# Fitting a minibinder to a thioredoxin family protein

A surface that mixes nonpolar side chains with charges and exposed backbone poses a chemical problem: a binder must cover the greasy parts while replacing the hydrogen bonds that polar groups made with water. The target here, a thioredoxin family protein from Cytophagales (possibly one domain of it), presented such a surface.

Target sequence: MKKASATQPNTALRSAQSAVLLIFFMPANLNTHPHRALLTALAESIQAQFGSHLRVLQIDEVENPDVMSSFGITETPTFVLVKQGVELWRQVGICTEKVLVSLIRQHLTDNK

Starting 69-residue minibinder: MPRILLERLKHRNYEIEIYKDEDPDYAIVEIFPIRKDGSREDVLERLRIKRSNAVKSGKSFIDIYEKPN

Co-folded model of the target and the binder:
């Protein structure tokens, strides 16, 4: 048996049916470095918890200014939940992982 | 008014379509995953981007989306 059946585990992660959580990071500098590290850890924890139901993207202002502008982001950090190109909710400012997870679950199950 | 398609291209396993915005300095970028059979899924994301950066920004979004966390 040289070939395990390759299920399509990553197809669901790339499907338009999966929701996308965009996390807009504050600019990198000496004052924000510790906060950016915490946000990265938060992003990774959320991605692990939701698996194929959610794709978490970390958006940096310097690397992707046009994406920030498209979403009208004026304060960072900001969290935006999107499904099939439609914004379901956003949260301006940091919040705890527990609160964020609860908000994501609520909106994913409400199909809103 | 029918939407005016300015450009269509592929990047990785996605299709990018760029449509005219009412402001000529901007464009609407739509990104569609492509299934293994070649068919297109429903739109993944829709962005309003400066026209001069529309292709670059569409590709950059796909690259971010494809990064492992």
């Amino acid at each position: 048996m040289k070939k395990a059946s390759a299920t399509q585990p990553n197809t669901a992660l790339r499907s338009a049916q999966s929701a996308v959580l965009l996390i807009f990071f504050m600019p990198a500098n000496l004052n924000t470095h510790p906060h950016r590290a915490l946000l990265t850890a938060l992003a990774e924890s959320i991605q692990a918890q939701f698996g194929s139901h959610l794709r978490v993207l970390q958006i940096d202002e310097v690397e992707n200014p046009d994406v920030m502008s498209s979403f009208g982001i004026t304060e960072t950090p900001t969290f935006v939940l999107v499904k099939q190109g439609v914004e379901l909710w956003r949260q301006v400012g940091i919040c705890t992982e527990k609160v964020l997870v609860s908000l994501i679950r609520q909106h994913l199950t409400d199909n809103k | 008014m029918p939407r005016i398609l300015l450009e269509r291209l592929k990047h990785r396993n996605y299709e990018i379509e760029i449509y005219k915005d009412e402001d000529p300095d901007y464009a609407i970028v739509e990104i569609f995953p492509i299934r293994k059979d070649g068919s297109r899924e429903d739109v993944l994301e829709r962005l309003r981007i400066k026209r001069s950066n529309a292709v670059k920004s569409g590709k950059s979004f796909i690259d971010i989306y494809e990064k492992p966390n």

All structures and binding effects described here came from a predictive model, with no laboratory measurement. Each variant was made by mutating the best binder so far, called the parent, and was compared with it.

## The binder's helix

Ile64→Ala shortened a helix side chain that rested on the target's Leu57, Ile59 and Asn64. The variant scored below the parent. It had no reliable pose, but alanine probably left this largely nonpolar patch poorly covered.

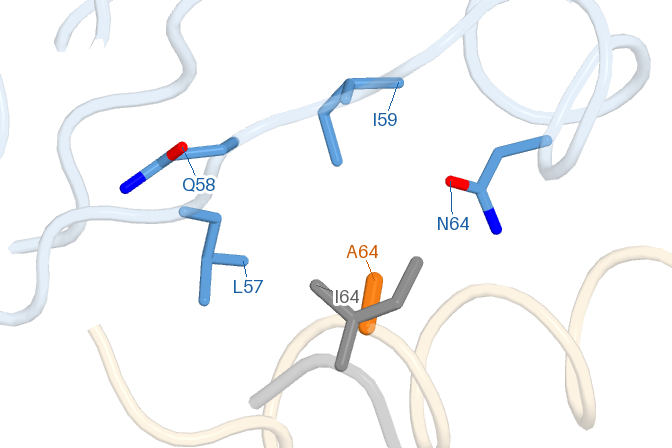
Ile64→Ala near target Leu57, Ile59 and Asn64, with the old side chain gray, the new one orange and target residues blue. Dashes in these pictures mark polar contacts in a single prediction; the text follows the consensus of the predictions, so the two can differ.

Next door, Tyr65→Asn replaced a ring that lay against target Arg14, Arg55 and Leu57, in a residue whose backbone hydrogen-bonded to Arg55. Predicted binding was weaker. The placement was uncertain, though a small amide would plausibly lose the broad face that suits leucine and arginine neighbors.

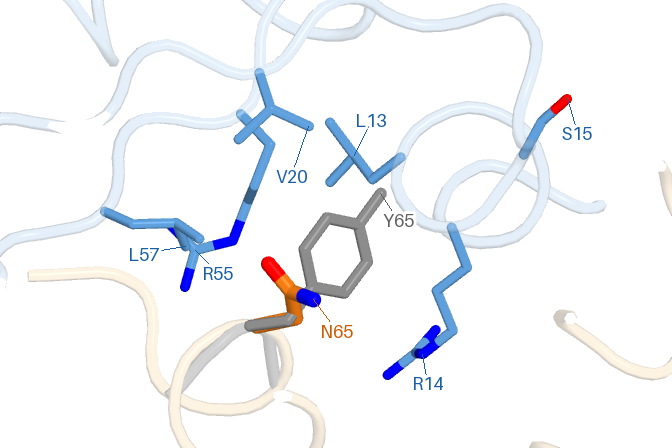
Tyr65→Asn laid onto the parent's pose, near target Arg14, Arg55 and Leu57.

## The strand and flanking loops

Glu45→Leu and Ile49→Leu were made together in the binder's fourth strand. Glu45 had grazed target Phe71, Val82 and Gly85, while Ile49 leaned on Asp66. The pair scored about level with the parent and was not kept. Without a dependable pose, two neutral mutations could not be distinguished from two that cancelled.

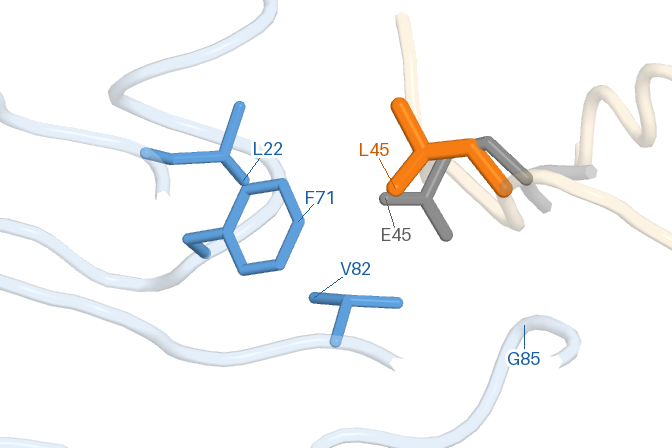
Glu45→Leu beside target Leu22, Phe71, Val82 and Gly85.

Another variant combined Asp42→Glu, in a loop that brushed target Ala16, Gln17 and Gln84, with Arg48→His, where the strand's backbone hydrogen-bonded to target Ser70. It was predicted to bind more tightly and became the parent. His48 kept the Ser70 bond, and Glu42 gained a backbone hydrogen bond with Gln17. That bond may have helped, but neither mutation was tested alone.

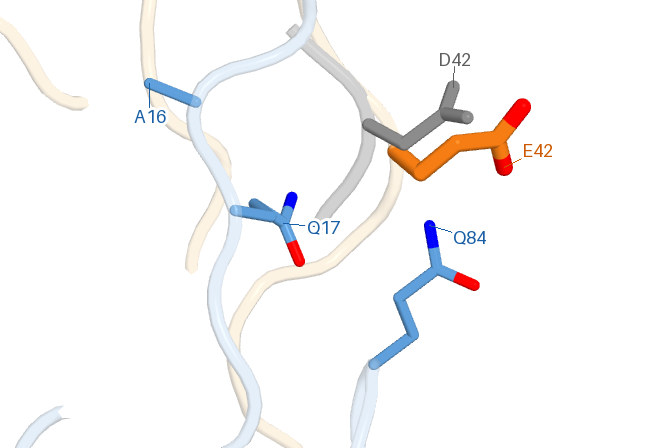
Asp42→Glu near target Ala16, Gln17 and Gln84.

Ile49→Val trimmed one carbon from the side chain resting on target Asp66. The result was expected to be a weaker binder. No trustworthy pose emerged, although valine may have been too short to maintain the packing.

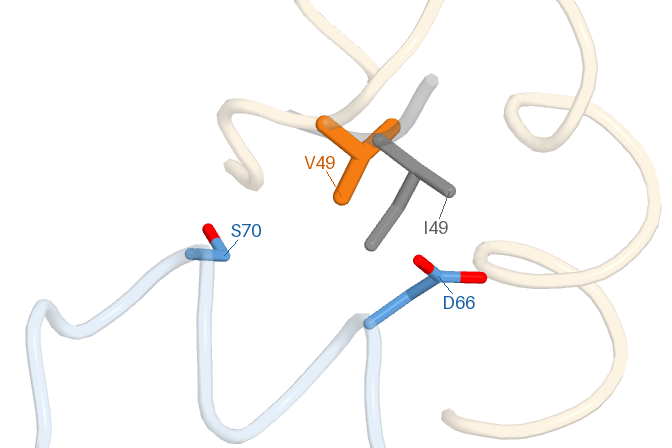
Ile49→Val beside target Asp66 and Ser70.

At the binder's C-terminus, Asn69→Leu removed an amide that hydrogen-bonded to target Gln47 and Arg55 and packed against Gln47. This variant scored above the parent and replaced it. Leu69 lay against target Glu44 and Gln47, suggesting that covering their carbon-rich stems was worth more than exposed hydrogen bonds. Elsewhere, binder Pro33 and Glu41 engaged target Ala16 and binder Val43 met Gln84, while Glu42 lost its backbone bond with Gln17, so the benefit may not have been purely local.

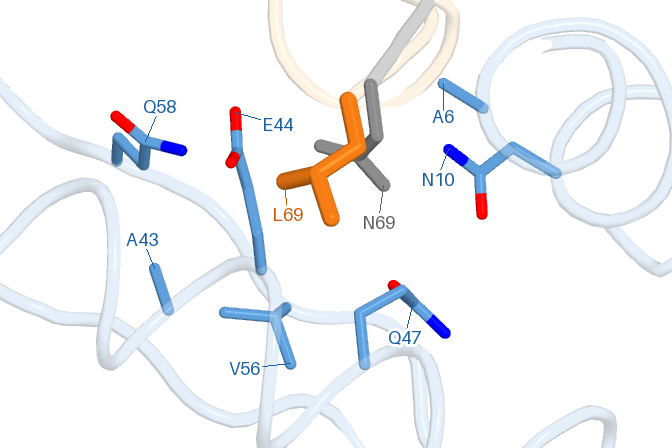
Asn69→Leu near target Glu44 and Gln47.

## Around the target's Asp66 and Arg14

Asn53→Tyr altered a helix residue that both touched and hydrogen-bonded to target Asp66. Binding was predicted to be much weaker. The model offered no confident placement; the bulky ring may have crowded a spot that accommodated a compact amide.

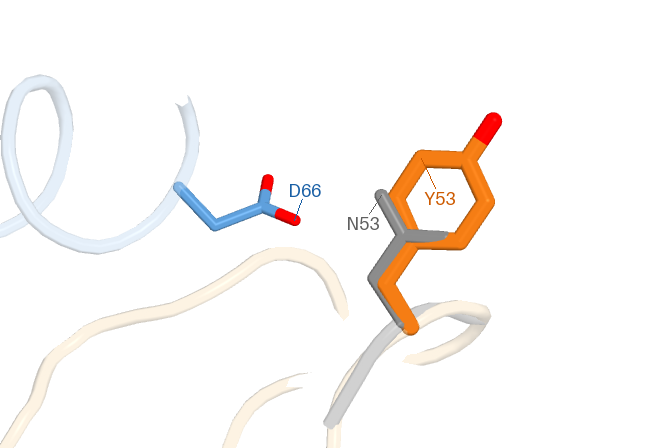
Asn53→Tyr laid onto the parent's pose, beside target Asp66.

Leu47→Lys was paired with Glu66→Trp. The strand's Leu47 had packed against target Ser70 and Phe71, and the helix's Glu66 had met target Arg14 through packing, a backbone hydrogen bond and a salt bridge. The variant scored far below the parent and lacked a reliable pose. Either a charge beside Phe71 or the loss of the salt bridge could have been responsible.

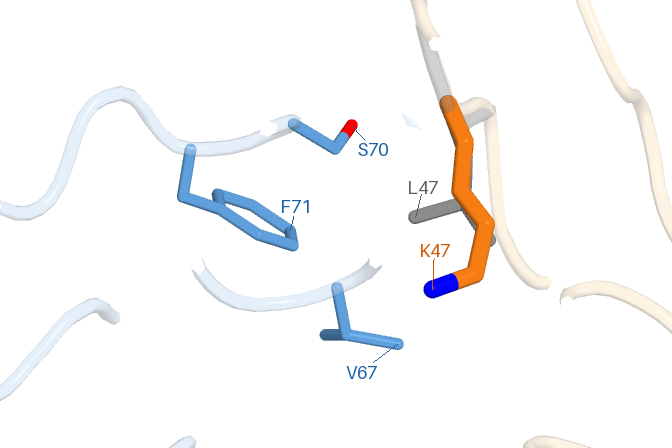
Leu47→Lys laid onto the parent's pose, near target Val67, Ser70 and Phe71.

Ile49→Arg put a positive charge where isoleucine had leaned on target Asp66. A much weaker binder was expected, and its pose was unresolved. Together with the valine result, this suggested that the position needed a medium-sized nonpolar side chain, despite the nearby acid.

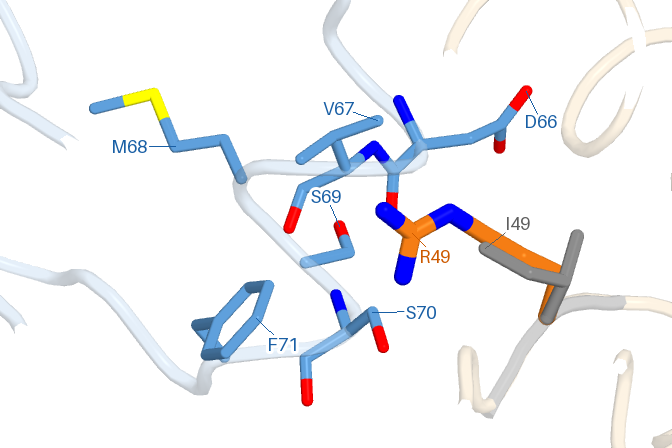
Ile49→Arg laid onto the parent's pose, near target Asp66, Val67 and Ser70.

Glu66→Lys reversed the charge of the binder's salt-bridge partner for target Arg14. On its own, this mutation scored far below the parent. No pose was dependable, but attraction had probably turned into repulsion, consistent with a need for the carboxylate that tryptophan also lacked.

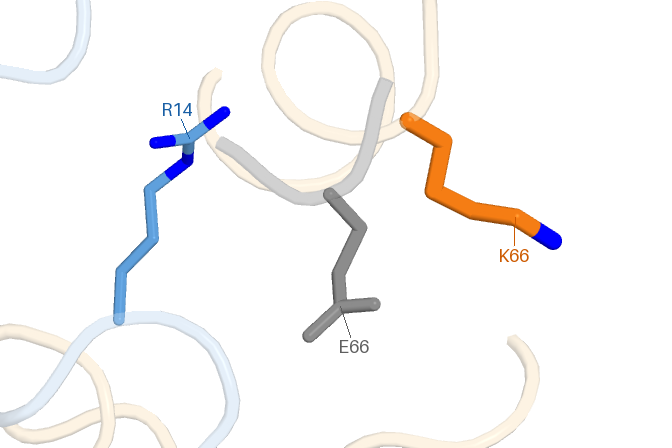
Glu66→Lys beside target Arg14.

## The central face and its border

Glu45→Met changed the strand residue that only skimmed target Leu22, Phe71, Val82 and Gly85. The variant was predicted to bind much more tightly and became the parent. Met45 settled against target Val20, Phe71 and Val82, and binder Arg46 now packed on Gly85, although Asn53 stopped packing on Asp66. A flexible, uncharged chain probably filled this greasy patch without the cost of stripping water from a carboxylate. Leucine had brought no gain when paired with Ile49→Leu, so shape may also have mattered.

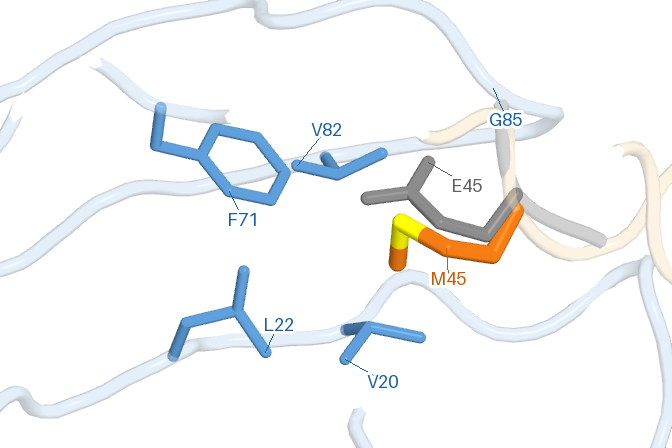
Glu45→Met among target Val20, Leu22, Phe71 and Val82.

Glu22→Pro, in a loop with no lasting target contact, accompanied Ser60→Glu, at a helix position that grazed target Asn64. Predicted binding was essentially unchanged, and the parent was retained. Pro22 made no lasting contact either, Glu60 merely brushed target Glu63, and binder Asn53 regained its packing on Asp66. Both mutated positions seemed peripheral.

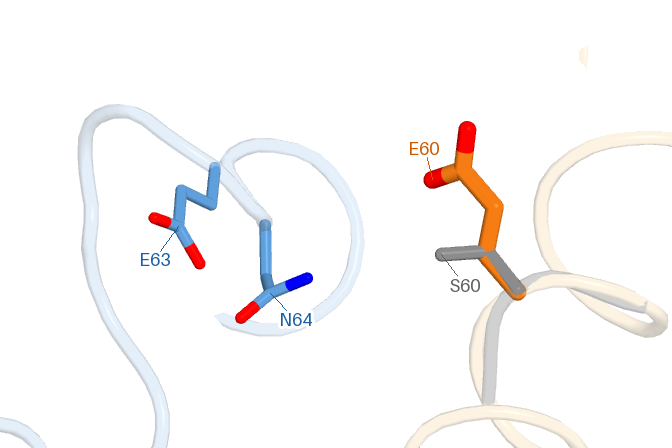
Ser60→Glu near target Glu63 and Asn64.

Phe61→Leu removed the helix ring that sat on target Leu57. The variant was expected to be a far weaker binder. Leu61 touched target Val67 instead, and binder Ile49 gained Ser70, but Glu41 lost its hold on target Ser15 and Leu44 its backbone bond with Gly85. The ring may have set the seating of the wider interface.

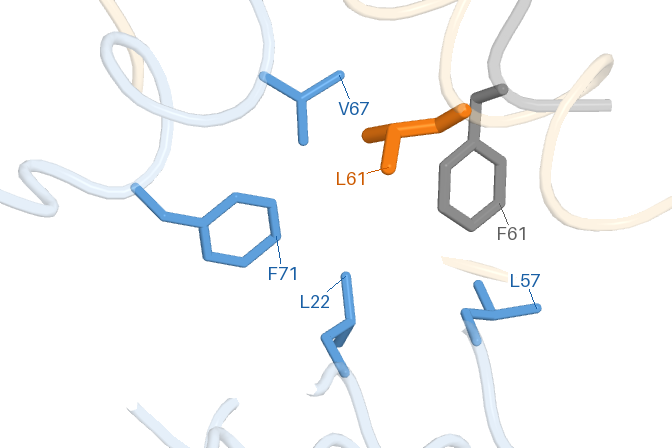
Phe61→Leu among target Leu22, Leu57, Val67 and Phe71.

Leu47→Phe enlarged the side chain lying on target Ser70 and Phe71. It scored far below the parent. Yet Phe47 kept both neighbors and added target Val67, while binder Lys67 gained a backbone hydrogen bond with Arg14. These contacts did not explain the loss, and they showed that touching more of the target need not help.

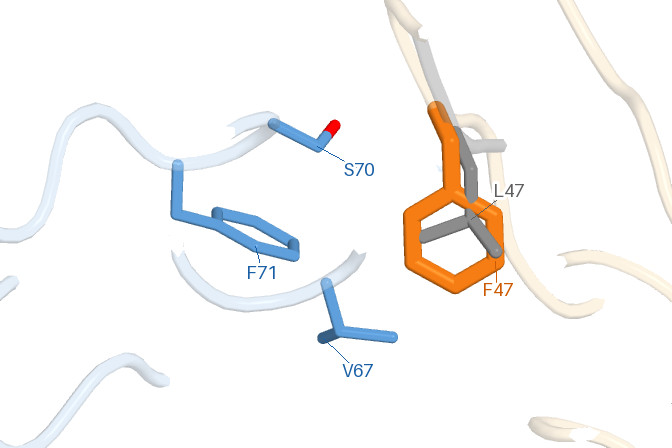
Leu47→Phe near target Val67, Ser70 and Phe71.

## The rim of the interface

Arg46→Lys came with Lys67→Gln. Arg46 had packed on target Gly85 and hydrogen-bonded to its backbone, while the backbone of Lys67 bonded to target Arg55. The variant was predicted to bind about as tightly as the parent, which stayed in place. Lys46 kept the packing without the hydrogen bond, and Gln67 preserved the Arg55 bond, as was reasonable for a main-chain contact.

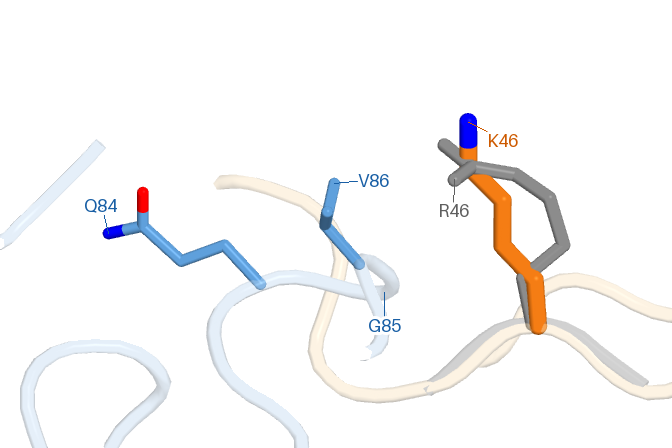
Arg46→Lys near target Gln84, Gly85 and Val86.

Leu44→Pro and Leu69→Phe changed, respectively, the strand residue joined backbone to backbone with target Gly85 and the terminal residue resting on Gln47. Together they scored far below the parent. The pose shifted: Pro44 scarcely reached Gly85, while Phe69 spread over target Ala43, Glu44, Gln47 and Val56. Binder Glu41 lost its bonds to Ser15 and Ala16, and Met45 left Phe71. Proline, which has no backbone NH, was a plausible cause, though the phenylalanine could have contributed.

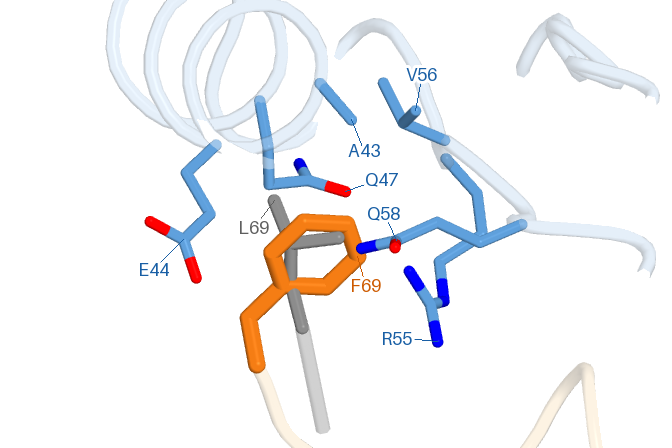
Leu69→Phe near target Ala43, Glu44, Gln47 and Val56.

Glu41→Gln neutralized a loop residue that hydrogen-bonded to target Ser15 and the Ala16 backbone, and Leu47→Asn put a polar group where leucine met Ser70 and Phe71. This variant was predicted to bind much more weakly. Gln41 only grazed Ser15, and Asn47 retained just Phe71. New contacts formed with target Asp66, Ser70 and Gly85, but binder Pro33, Val43 and Met45 lost Ala16, Gln84 and Val20, respectively. A poorer hydrogen-bond acceptor and reduced nonpolar cover could each have hurt.

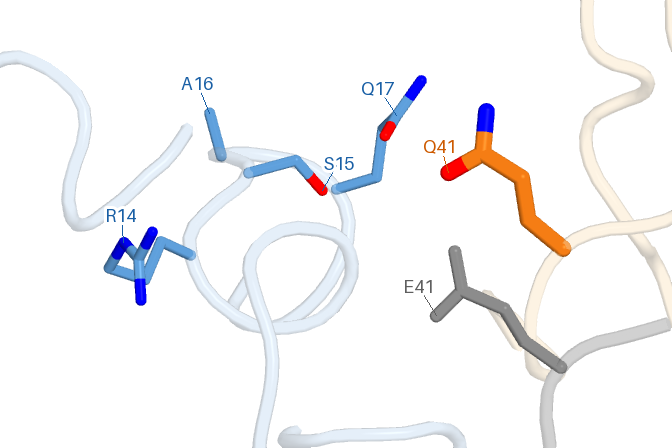
Glu41→Gln near target Ser15 and Ala16.

## What the target asks of a binder

The best design carried Asp42→Glu, Glu45→Met, Arg48→His and Asn69→Leu. It scored far above the starting binder, and its predicted interface was confident.

Final sequence: MPRILLERLKHRNYEIEIYKDEDPDYAIVEIFPIRKDGSREEVLMRLHIKRSNAVKSGKSFIDIYEKPL

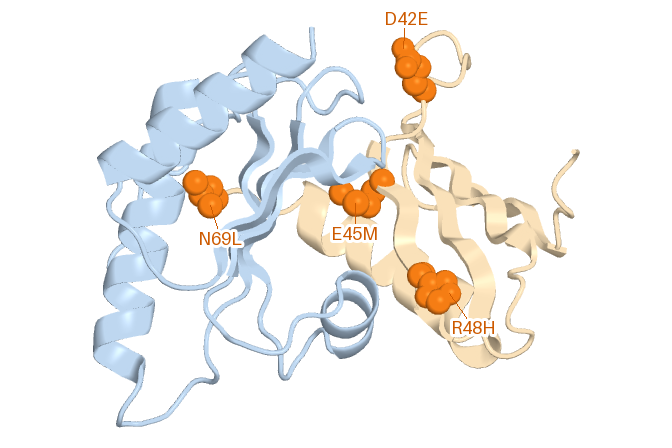
The final complex, with the target pale blue, the binder pale orange and side chains that differ from the start as orange spheres.

The predictions favored a well-fitted nonpolar core. On the binder's strand, that meant methionine at 45 against target Val20, Phe71 and Val82, leucine at 47 against Ser70 and Phe71, and isoleucine at 49 against Asp66. On its helix, Phe61, Ile64 and Tyr65 covered the region around target Leu57, and at the terminus leucine at 69 suited target Gln47.

Around this core, the predictions favored an acid at binder position 66 facing target Arg14. The best model also held binder Glu41 against Ser15 and Ala16, Glu42 against Gln17 and Gln84, and Ser57 against Asp66, with backbone bonds from binder positions 44, 48 and 67 to target Gly85, Ser70 and Arg55.

The predictions disfavored smaller side chains at binder positions 49, 61, 64 and 65, aromatic rings at 47 and 53, and positive charge at 49 and 66. Proline at 44 and polar residues at 47 also looked risky, though each was seen only alongside another mutation.